The binder covers a patch of the YdbC family protein from Ileibacterium valens made up of a charged, polar loop, the strands beside it and a small part of a helix. The strands present a mixture of hydrophobic side chains and lysines.

Target sequence: MREFNYKVIKDLGVISESGDCVKKVCLISFNDRNPKIDIRSWKGDQMCKGILLSHEEAAVLRDILQSLEL

The starting binder is an antibody Fv: VH: QVQLVQSGAEVKKPGSSVKVSCKASGGTISDYVVGWVRQAPGQGLEWVGSVYPIWDVTNYARKFQGRVTITADKSSNIAYMELTSLRFEDTAVYYCARRKLKDPDDDDDYSAYGKVVWGQGTTVTVSS VL: QSALTQPPSASGSPGQSVTISCTGTYNGKVNMDLVSWYQQHAGKVPKLMIFEVSKRPSGVPDRFSGSKSGNTASLTVSGLQAEDEADYYCSSPYGGPLGLVFGGGTKLTVL

Here is the predicted structure of the unmutated complex.
């Protein structure tokens, strides 16, 4: 039940667009559970592959990315 | 022990605004959902809206959209509810309540999710 | 009108059992797996009695129990005592992120 029932709580930003696919960062809740950071590809309203991060995991990811010279 | 202490009773005229505060002592509100629930005299409990401070997320019952603003100050541990364009039917006791949501992968029944802490309530009376 | 329907009243004699129902009224959008029950004595703040359908917080007597069948949750108070006379509300997530709905409440009278 978890992966099929979801609510996008906040659209946090677009990473990229290519054709009809959009990579986005969202705050998302599955089955009325605690929201998490979701990094995922979307085709319109269709969820594609992605990963859920806790608040703590997202903070660690932020720090890792900031340490890179991009 | 966590306590939620709300601001004192208010008497307001129709068309004015009220702002009710809810301060946590002995704990925090930052990683909890703070909900606002009201109860008119002789009536049932009615959800007004909630804030989730760590995510900076709010949601309001449709009935209150456009008239209510719910905020939180994480550093002071105070949540606020402001209701504008007051009507006499807004006369009620307004409660804040703090609750934790269960994590999506947590099968454990020991989460803090079932623990709800209520404020003492704030009576708002709207009269001419 | 609430998305959760409760009977307006219920009653029982001391020592008996009473069951209060809470039925979802909108197309199944109420999350009945996350129903909570609150007790409220006159002039007091609500007290959580049951969460997640059947779980009892620490300090709540085991004569309070919860269950569900389909789209109806039930609170059962066994061994009824005078202090159980109160209003009882069910609640569940509804209406978008962080949203809640409450049933209309049931006044439990101990005869």
């Amino acid at each position: 039940m978890r992966e099929f029932n979801y609510k996008v709580i906040k659209d946090l930003g677009v990473i990229s667009e290519s054709g009809d696919c959009v990579k986005k960062v969202c705050l998302i809740s599955f089955n009325d559970r605690n929201p998490k950071i979701d990094i995922r590809s979307w085709k319109g309203d269709q969820m594609c592959k992605g990963i859920l991060l806790s608040h703590e995991e997202a903070a660690v990811l932020r720090d890792i990315l900031q340490s890179l010279e991009l | 022990q966590v306590q939620l202490v709300q601001s004192g009773a208010e008497v307001k005229k129709p068309g004015s605004s009220v702002k009710v505060s809810c301060k946590a002592s002995g704990g925090t509100i930052s990683d909890y959902v703070v909900g606002w629930v009201r109860q008119a005299p002789g009536q049932g409990l009615e959800w007004v809206g909630s804030v989730y401070p760590i995510w900076d997320v709010t949601n309001y019952a449709r009935k209150f959209q456009g008239r209510v603003t719910i905020t939180a100050d994480k550093s002071s541990n105070i949540a606020y509810m402001e209701l504008t364009s007051l009507r006499f039917e807004d006369t009620a006791v307004y409660y804040c309540a703090r609750r934790k949501l269960k994590d999506p992968d947590d099968d454990d029944d020991y989460s803090a999710y079932g623990k709800v802490v209520w404020g003492q309530g704030t009576t708002v009376t709207v009269s001419s | 009108q609430s998305a959760l329907t409760q009977p307006p009243s219920a009653s029982g004699s001391p020592g008996q059992s009473v069951t209060i129902s809470c039925t979802g009224t909108y197309n199944g959008k109420v999350n009945m797996d996350l129903v909570s029950w609150y007790q409220q004595h006159a002039g007091k703040v609500p007290k959580l009695m049951i969460f997640e359908v059947s779980k009892r917080p620490s300090g709540v007597p085991d004569r309070f129990s919860g269950s569900k069948s389909g789209n109806t949750a039930s609170l059962t108070v066994s061994g009824l005592q005078a202090e159980d006379e109160a209003d009882y509300y069910c609640s569940s997530p509804y209406g978008g992120p962080l949203g809640l709905v409450f049933g209309g409440g049931t006044k439990l009278t101990v005869l």

Binder residues are marked VH or VL, and numbering runs sequentially along each chain, without an antibody scheme. Every structure and every change in binding described here is a prediction, and none has been measured.

At the start, CDR-H2 lies against the target's I9, L27, P35, I37 and H55. CDR-H3 meets the target's loop at R33 and N34, while CDR-L1 and CDR-L3 gather around its D32. Each round makes one or two replacements in the best design so far, called the reference, and is judged against it.

What happens when two prolines change together, as VH P104T and VL P97R? The pair is predicted to diminish binding sharply. In the reference, VH P104 rests against the target's R33 and K36, and VL P97 against its I9. The variant cannot be placed reliably on the target, so there are no new contacts to show which replacement is responsible. The starting design remains the reference.

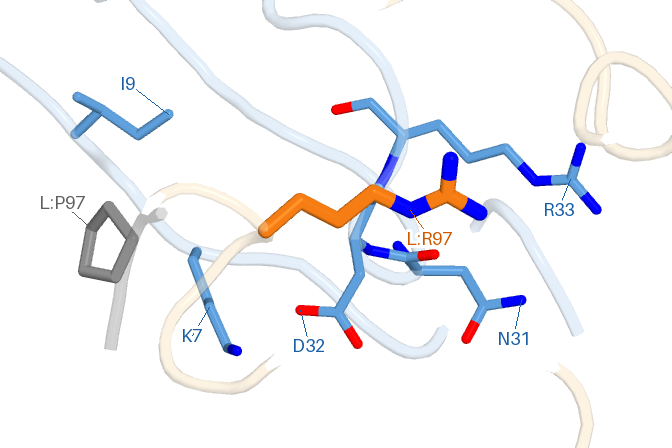
VL P97R is laid onto the earlier pose near target K7, I9, N31, D32 and R33, with the old side chain gray, the new one orange and target residues blue. Dashes in these pictures mark polar contacts in a single prediction; the text counts only contacts that most of the models share.

How does VH P104A fare alone? It is predicted to be harmless, with no real gain, and is not kept. Alanine gives up the proline's contacts with target R33 and K36, while VH Y113 gains a hydrogen bond to the backbone of target N34 and VL L34 meets target R33. This proline appears dispensable, perhaps because other residues can make up for it.

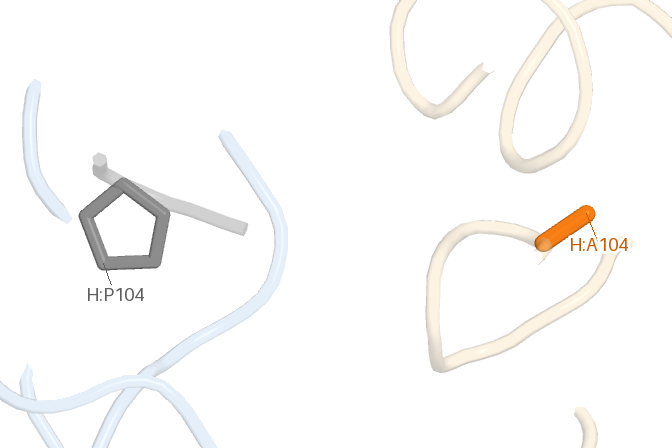
VH P104A is shown with the old binder laid onto the new pose and no target residue close enough to draw.

What comes of VH D106N with VL P93V? Predicted affinity is much higher, and this variant becomes the reference. VH position 106 has no lasting contact with the target before or after, and VL V93 lies against target D32 as the proline does. VH W55 even loses its backbone hydrogen bond to target K10 and its contact with target P35. The contacts do not explain the gain, and neither replacement can be credited alone.

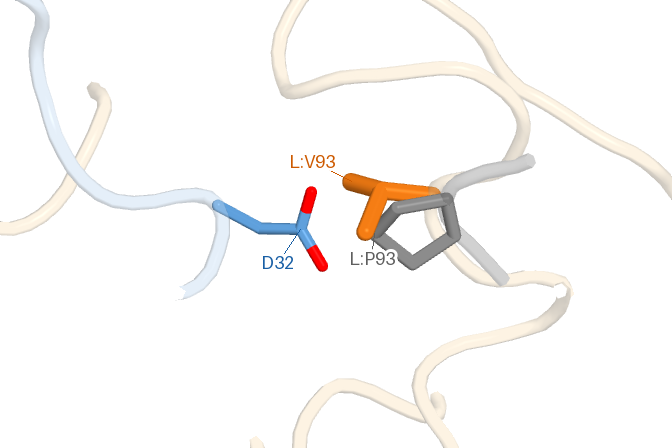
VL P93V is shown beside target D32.

What does VL G95D do? It is predicted to boost binding and is carried forward. The glycine only grazes K7 on a target strand, whereas aspartate forms a salt bridge with it, and VH V57 also comes into contact with target L27. The likely lesson is that a spot with no side chain, next to a target lysine, can be put to work by giving it the opposite charge.

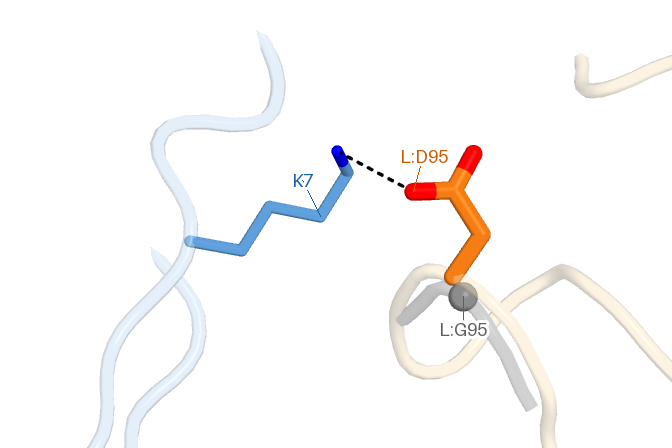
VL G95D is shown beside target K7.

How does the interface respond to VH L101F? The replacement is computed to be strongly unfavorable, so the leucine stays. Leucine sits against target N34, and phenylalanine reaches both N34 and P35. New hydrogen bonds involving the backbone also link VH W55 to target P35 and VL D95 to target K7. These added contacts do not account for the loss, although the rigid ring may fit the loop less comfortably.

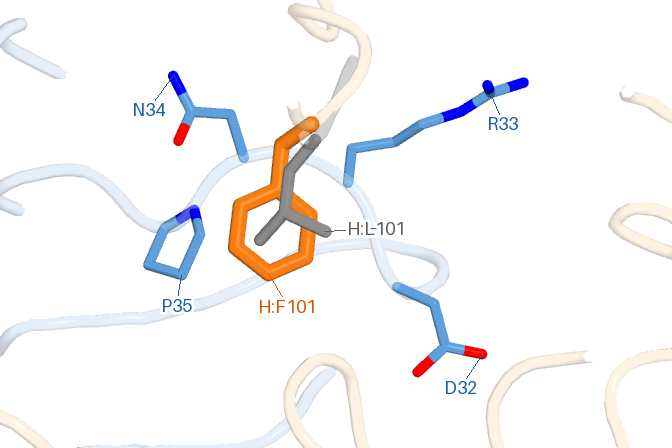
VH L101F is shown with target D32, R33, N34 and P35.

What follows from pairing VH P104K with VL L100Q? The combination is predicted to be advantageous, and both replacements enter the reference. Where the proline leans on target R33 and K36, the lysine only brushes R33, and VL position 100 makes no stable target contact in either form. The neighboring VH D105, however, gains a salt bridge with target R33. A small rearrangement of CDR-H3 that brings these charges together could explain the gain, but the round does not separate the two replacements.

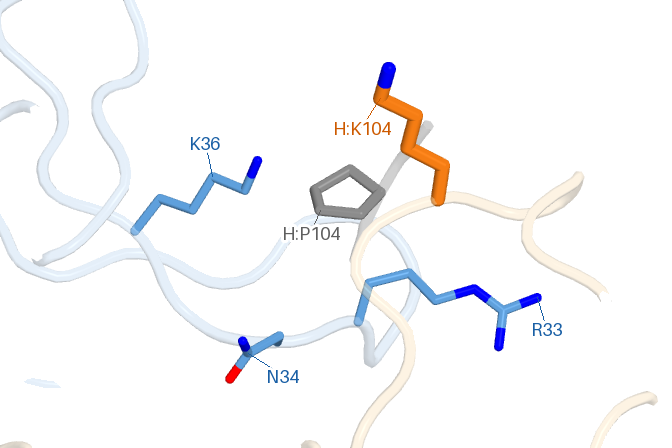
VH P104K is shown with target R33, N34 and K36.

What if VH W55L and VH D103W arrive together? They are predicted to be very damaging, and neither is kept. In the reference, VH W55 spreads its ring over target L27, I37 and H55, and VH D103 hydrogen bonds to target N34. No dependable bound arrangement emerges for the variant. Shrinking a hydrophobic anchor and putting a bulky ring in place of a polar partner are both plausible causes.

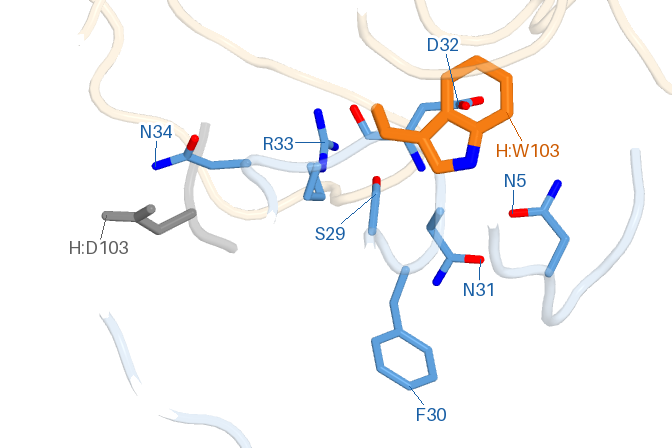
VH D103W is laid onto the earlier pose among target N5, S29, F30, N31, D32, R33 and N34.

Where does VL P97L lead? Predicted affinity is far lower, and the reference stands. By this stage the CDR-L3 proline nestles among target I9, S29, D32 and P35, where the strands meet the loop. Leucine touches only the loop, at D32 and R33, and VL V93 loses its contact with target D32. Hydrophobic character alone seems insufficient here, and proline's compact ring or its restraint on the backbone probably matters.

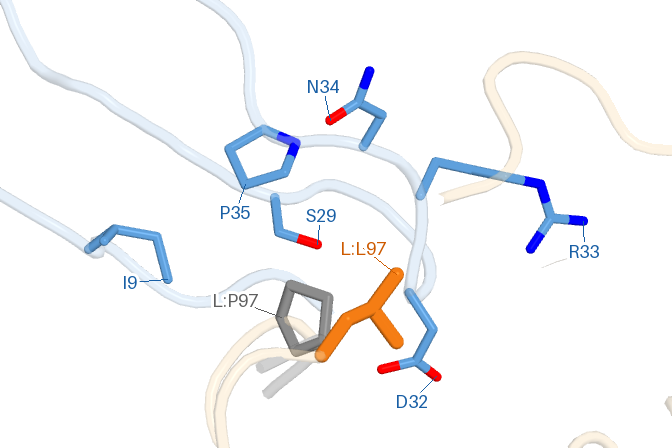
VL P97L is shown with target I9, S29, D32, R33, N34 and P35.

And what of a lysine there, VL P97K? It is predicted to diminish binding greatly and is set aside. The lysine lies along target R33 and N34, hydrogen bonds to N34 and pairs its backbone with that of target D32, but the proline's contacts with I9, S29 and P35 are gone. The binder shifts, with VH K102 gaining a backbone hydrogen bond to target N34 and VH Y52 losing its hold on N34 and P35. The new bonds apparently cannot repay the loss of the original fit.

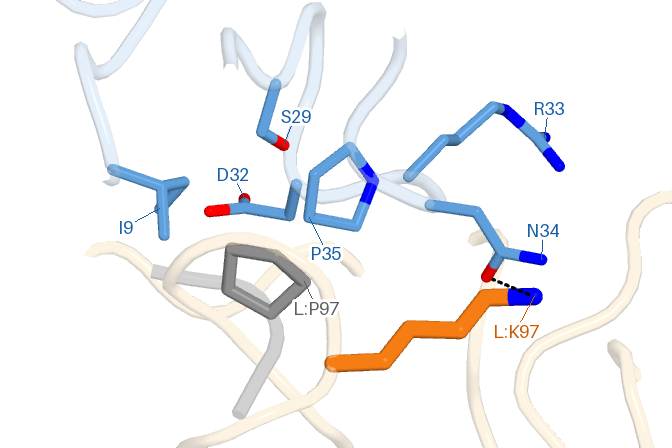
VL P97K is shown with target I9, S29, D32, R33, N34 and P35.

What is the effect of VL V93Y? It is computed to be highly unfavorable, so valine is retained. The valine sits against target D32, while the tyrosine variant yields no trustworthy placement on the target. A reasonable guess is that there is too little room beside the loop for a large aromatic side chain.

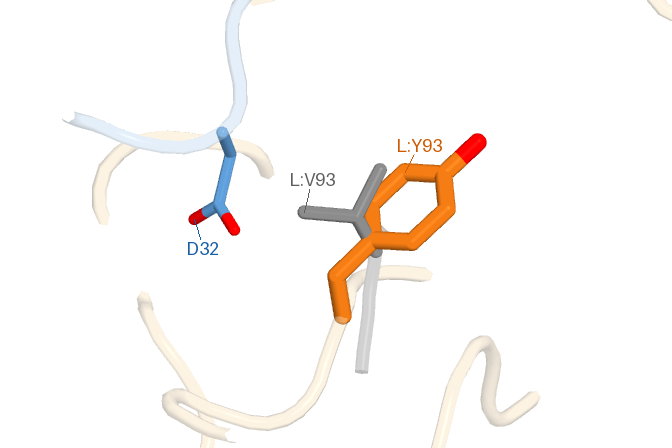
VL V93Y is laid onto the earlier pose beside target D32.

How do VH Y52H and VH D105K perform together? Predicted affinity is lower, and the pair is dropped. Histidine preserves the tyrosine's hydrogen bond to target N34 and its contact with target P35, but no longer lies closely against N34. The lysine merely skims target R33, so the aspartate's salt bridge disappears. Elsewhere, VH K102 moves off target R33, and VH W55 engages target P35 as VL P97 leaves it. Reversing a charge beside an arginine is a likely cost, though the smaller ring may contribute.

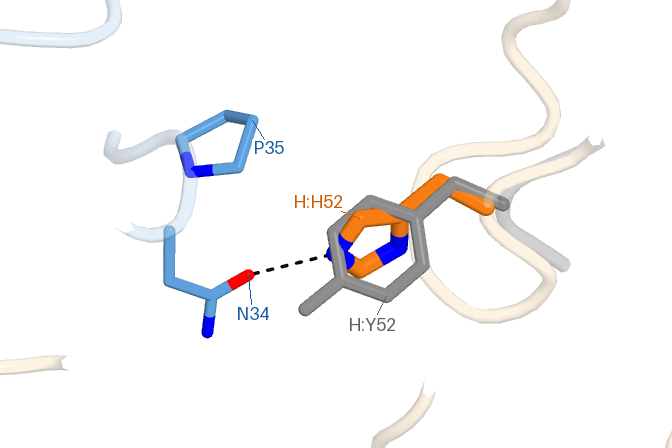
VH Y52H is shown with target N34 and P35.

What do two histidines bring, in VH K102H and VL D95H? Together they are predicted to be very harmful, and the reference is unchanged. VH H102 keeps the backbone hydrogen bond with target N34 and removes a positive charge from beside target R33, but also loses the lysine's contact with that arginine. VL H95 hardly reaches target K7, ending the salt bridge. VH Y52 and VH D103 also lose contacts with target N34, and VH W55 parts from target H55. The lost salt bridge probably matters, given the result for VL G95D, but it need not be the whole cause.

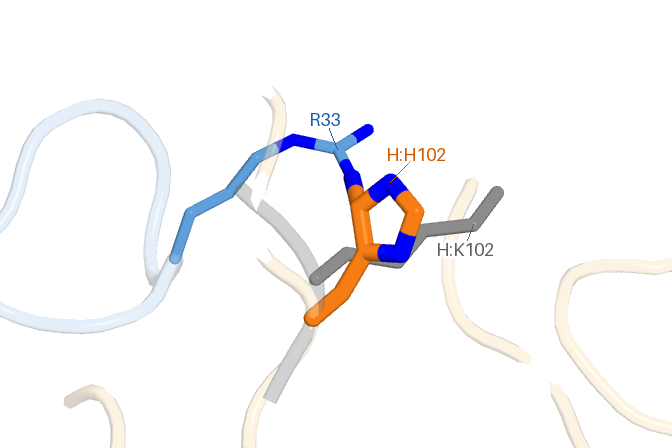
VH K102H is shown beside target R33.

What results from VH I54T with VL N31Y? The pair is predicted to diminish binding severely and is not adopted. Threonine fails to maintain the isoleucine's contact with H55 on the target's helix. In CDR-L1, the asparagine touches and hydrogen bonds to target D32, whereas tyrosine turns to target R2 and the backbone of E3. VL P97 also loses touch with target P35. Reaching the target's N-terminus seems a poor exchange for these contacts, though the share of each replacement is unknown.

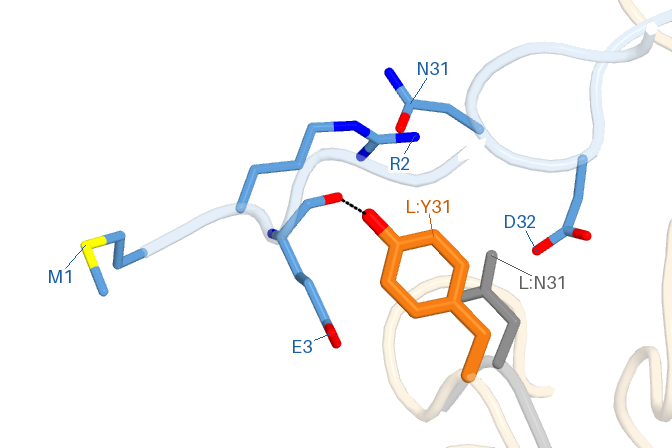
VL N31Y is shown with target M1, R2, E3, N31 and D32.

How does an acidic side chain behave in VL P97D? Predicted affinity is much lower, so the proline remains. Aspartate makes only glancing contact with target K7 and D32, in place of the proline's fit among I9, S29, D32 and P35. The binder moves, forming hydrogen bonds from VH R99 and VH L101 to target N34 and from VH W55 to target K10, while VH Y52 releases N34 and VH W55 leaves target H55. Since hydrophobic, basic and acidic replacements all fare poorly, proline's shape is probably what counts.

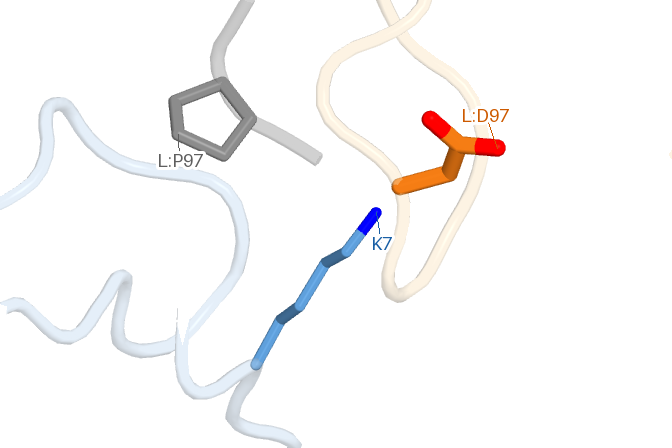
VL P97D is shown near target K7, with the old binder laid onto the new pose.

What happens with VL V93N? It is predicted to be tolerated, leaving binding about the same, and valine stays in the reference. Asparagine keeps the contact with target D32 and adds a hydrogen bond to it. VL L34 also meets that aspartate, while VL P97 slips off target P35. Set beside the tyrosine result, this suggests that size matters more than polarity at this position.

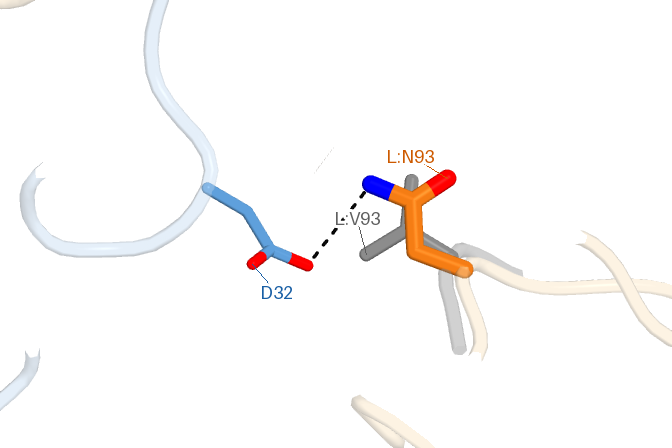
VL V93N is shown beside target D32.

What does VH Y110E contribute? It is computed to be neutral and is not carried forward. Neither side chain at this CDR-H3 position engages the target consistently, which may be why so different a residue is accepted. VH W55 gains a hydrogen bond to the backbone of target P35, without evident benefit.

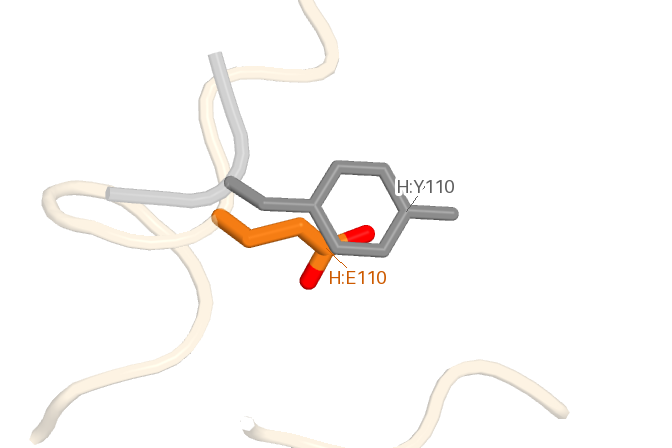
VH Y110E is shown with no target residue near enough to draw.

How does VH W55S turn out? It is predicted to be severely damaging, and the tryptophan is kept. Serine makes a backbone hydrogen bond to target K10, and VL D95 adds one to target K7, but the ring's contacts with target L27, I37 and H55 vanish. Because this replacement comes alone, it isolates the tryptophan's importance. A small polar residue presumably cannot cover that largely hydrophobic surface.

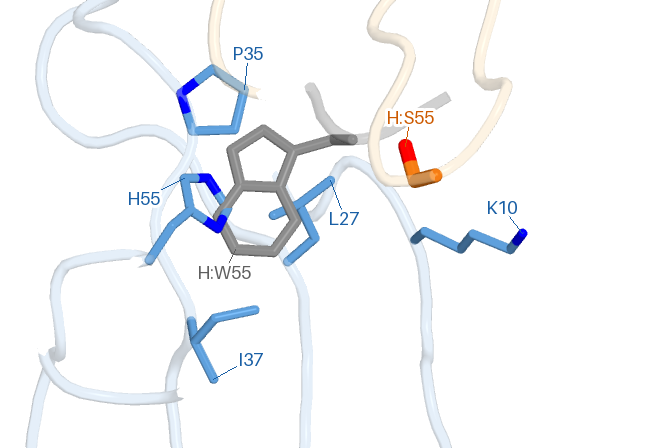
VH W55S is shown with target K10, L27, P35, I37 and H55.

What comes of VL G28L? Predicted affinity is essentially unchanged, and the reference keeps its glycine. This CDR-L1 position forms no persistent target contact with either residue, so the added hydrophobic group seems to have nothing to act on.

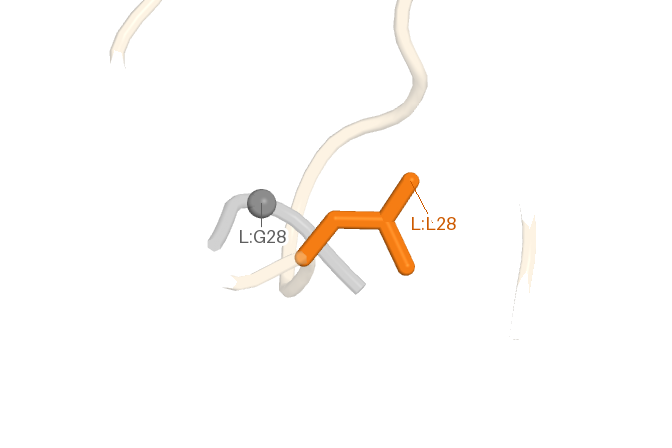
VL G28L is shown with no target residue within drawing range.

The best design overall is the reference established in the sixth round, carrying VH P104K and D106N together with VL P93V, G95D and L100Q. Its predicted affinity is much higher than that of the start, and its interface is modelled with confidence.

Final design: VH: QVQLVQSGAEVKKPGSSVKVSCKASGGTISDYVVGWVRQAPGQGLEWVGSVYPIWDVTNYARKFQGRVTITADKSSNIAYMELTSLRFEDTAVYYCARRKLKDKDNDDDYSAYGKVVWGQGTTVTVSS VL: QSALTQPPSASGSPGQSVTISCTGTYNGKVNMDLVSWYQQHAGKVPKLMIFEVSKRPSGVPDRFSGSKSGNTASLTVSGLQAEDEADYYCSSVYDGPLGQVFGGGTKLTVL

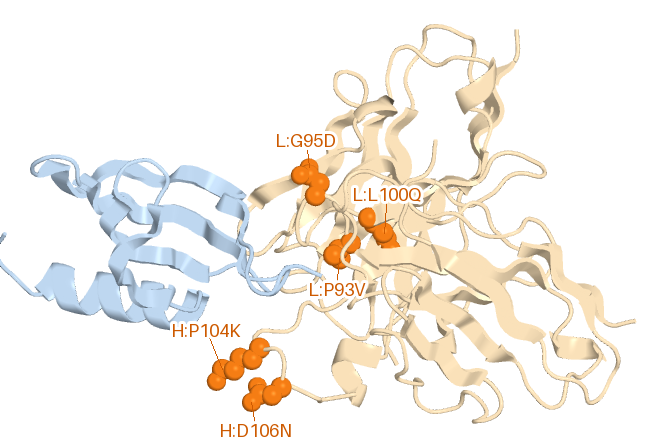
The whole final complex is shown with the target pale blue, the binder pale orange and the side chains that differ from the start as orange spheres.

Against this target, the predictions favor well-fitted hydrophobic side chains over the strands and helix. That means a broad aromatic ring at VH W55 for target L27, I37 and H55, flanked by aliphatic VH I54 and V57, and a proline at VL 97 among target I9, S29, D32 and P35. They also favor acidic partners for the target's basic residues, with VL D95 facing K7, and VH D105 and VL E52 facing R33. Of these pairings, only the first is supported by a replacement made alone.

Along the loop, the favored design surrounds target N34 with hydrogen bonds from VH Y52, VH D103 and the backbone of VH K102, with leucine at VH 101 alongside. Target D32 is met by the amide of VL N31 and a modestly sized residue at VL 93, either valine or asparagine. The predictions argue against aromatic bulk at VH 101 or VL 93, shrinking VH W55, replacing VL P97 and, less directly, giving up the salt bridges. They also caution against judging a design by the contacts it adds, since new ones can accompany a much lower predicted affinity.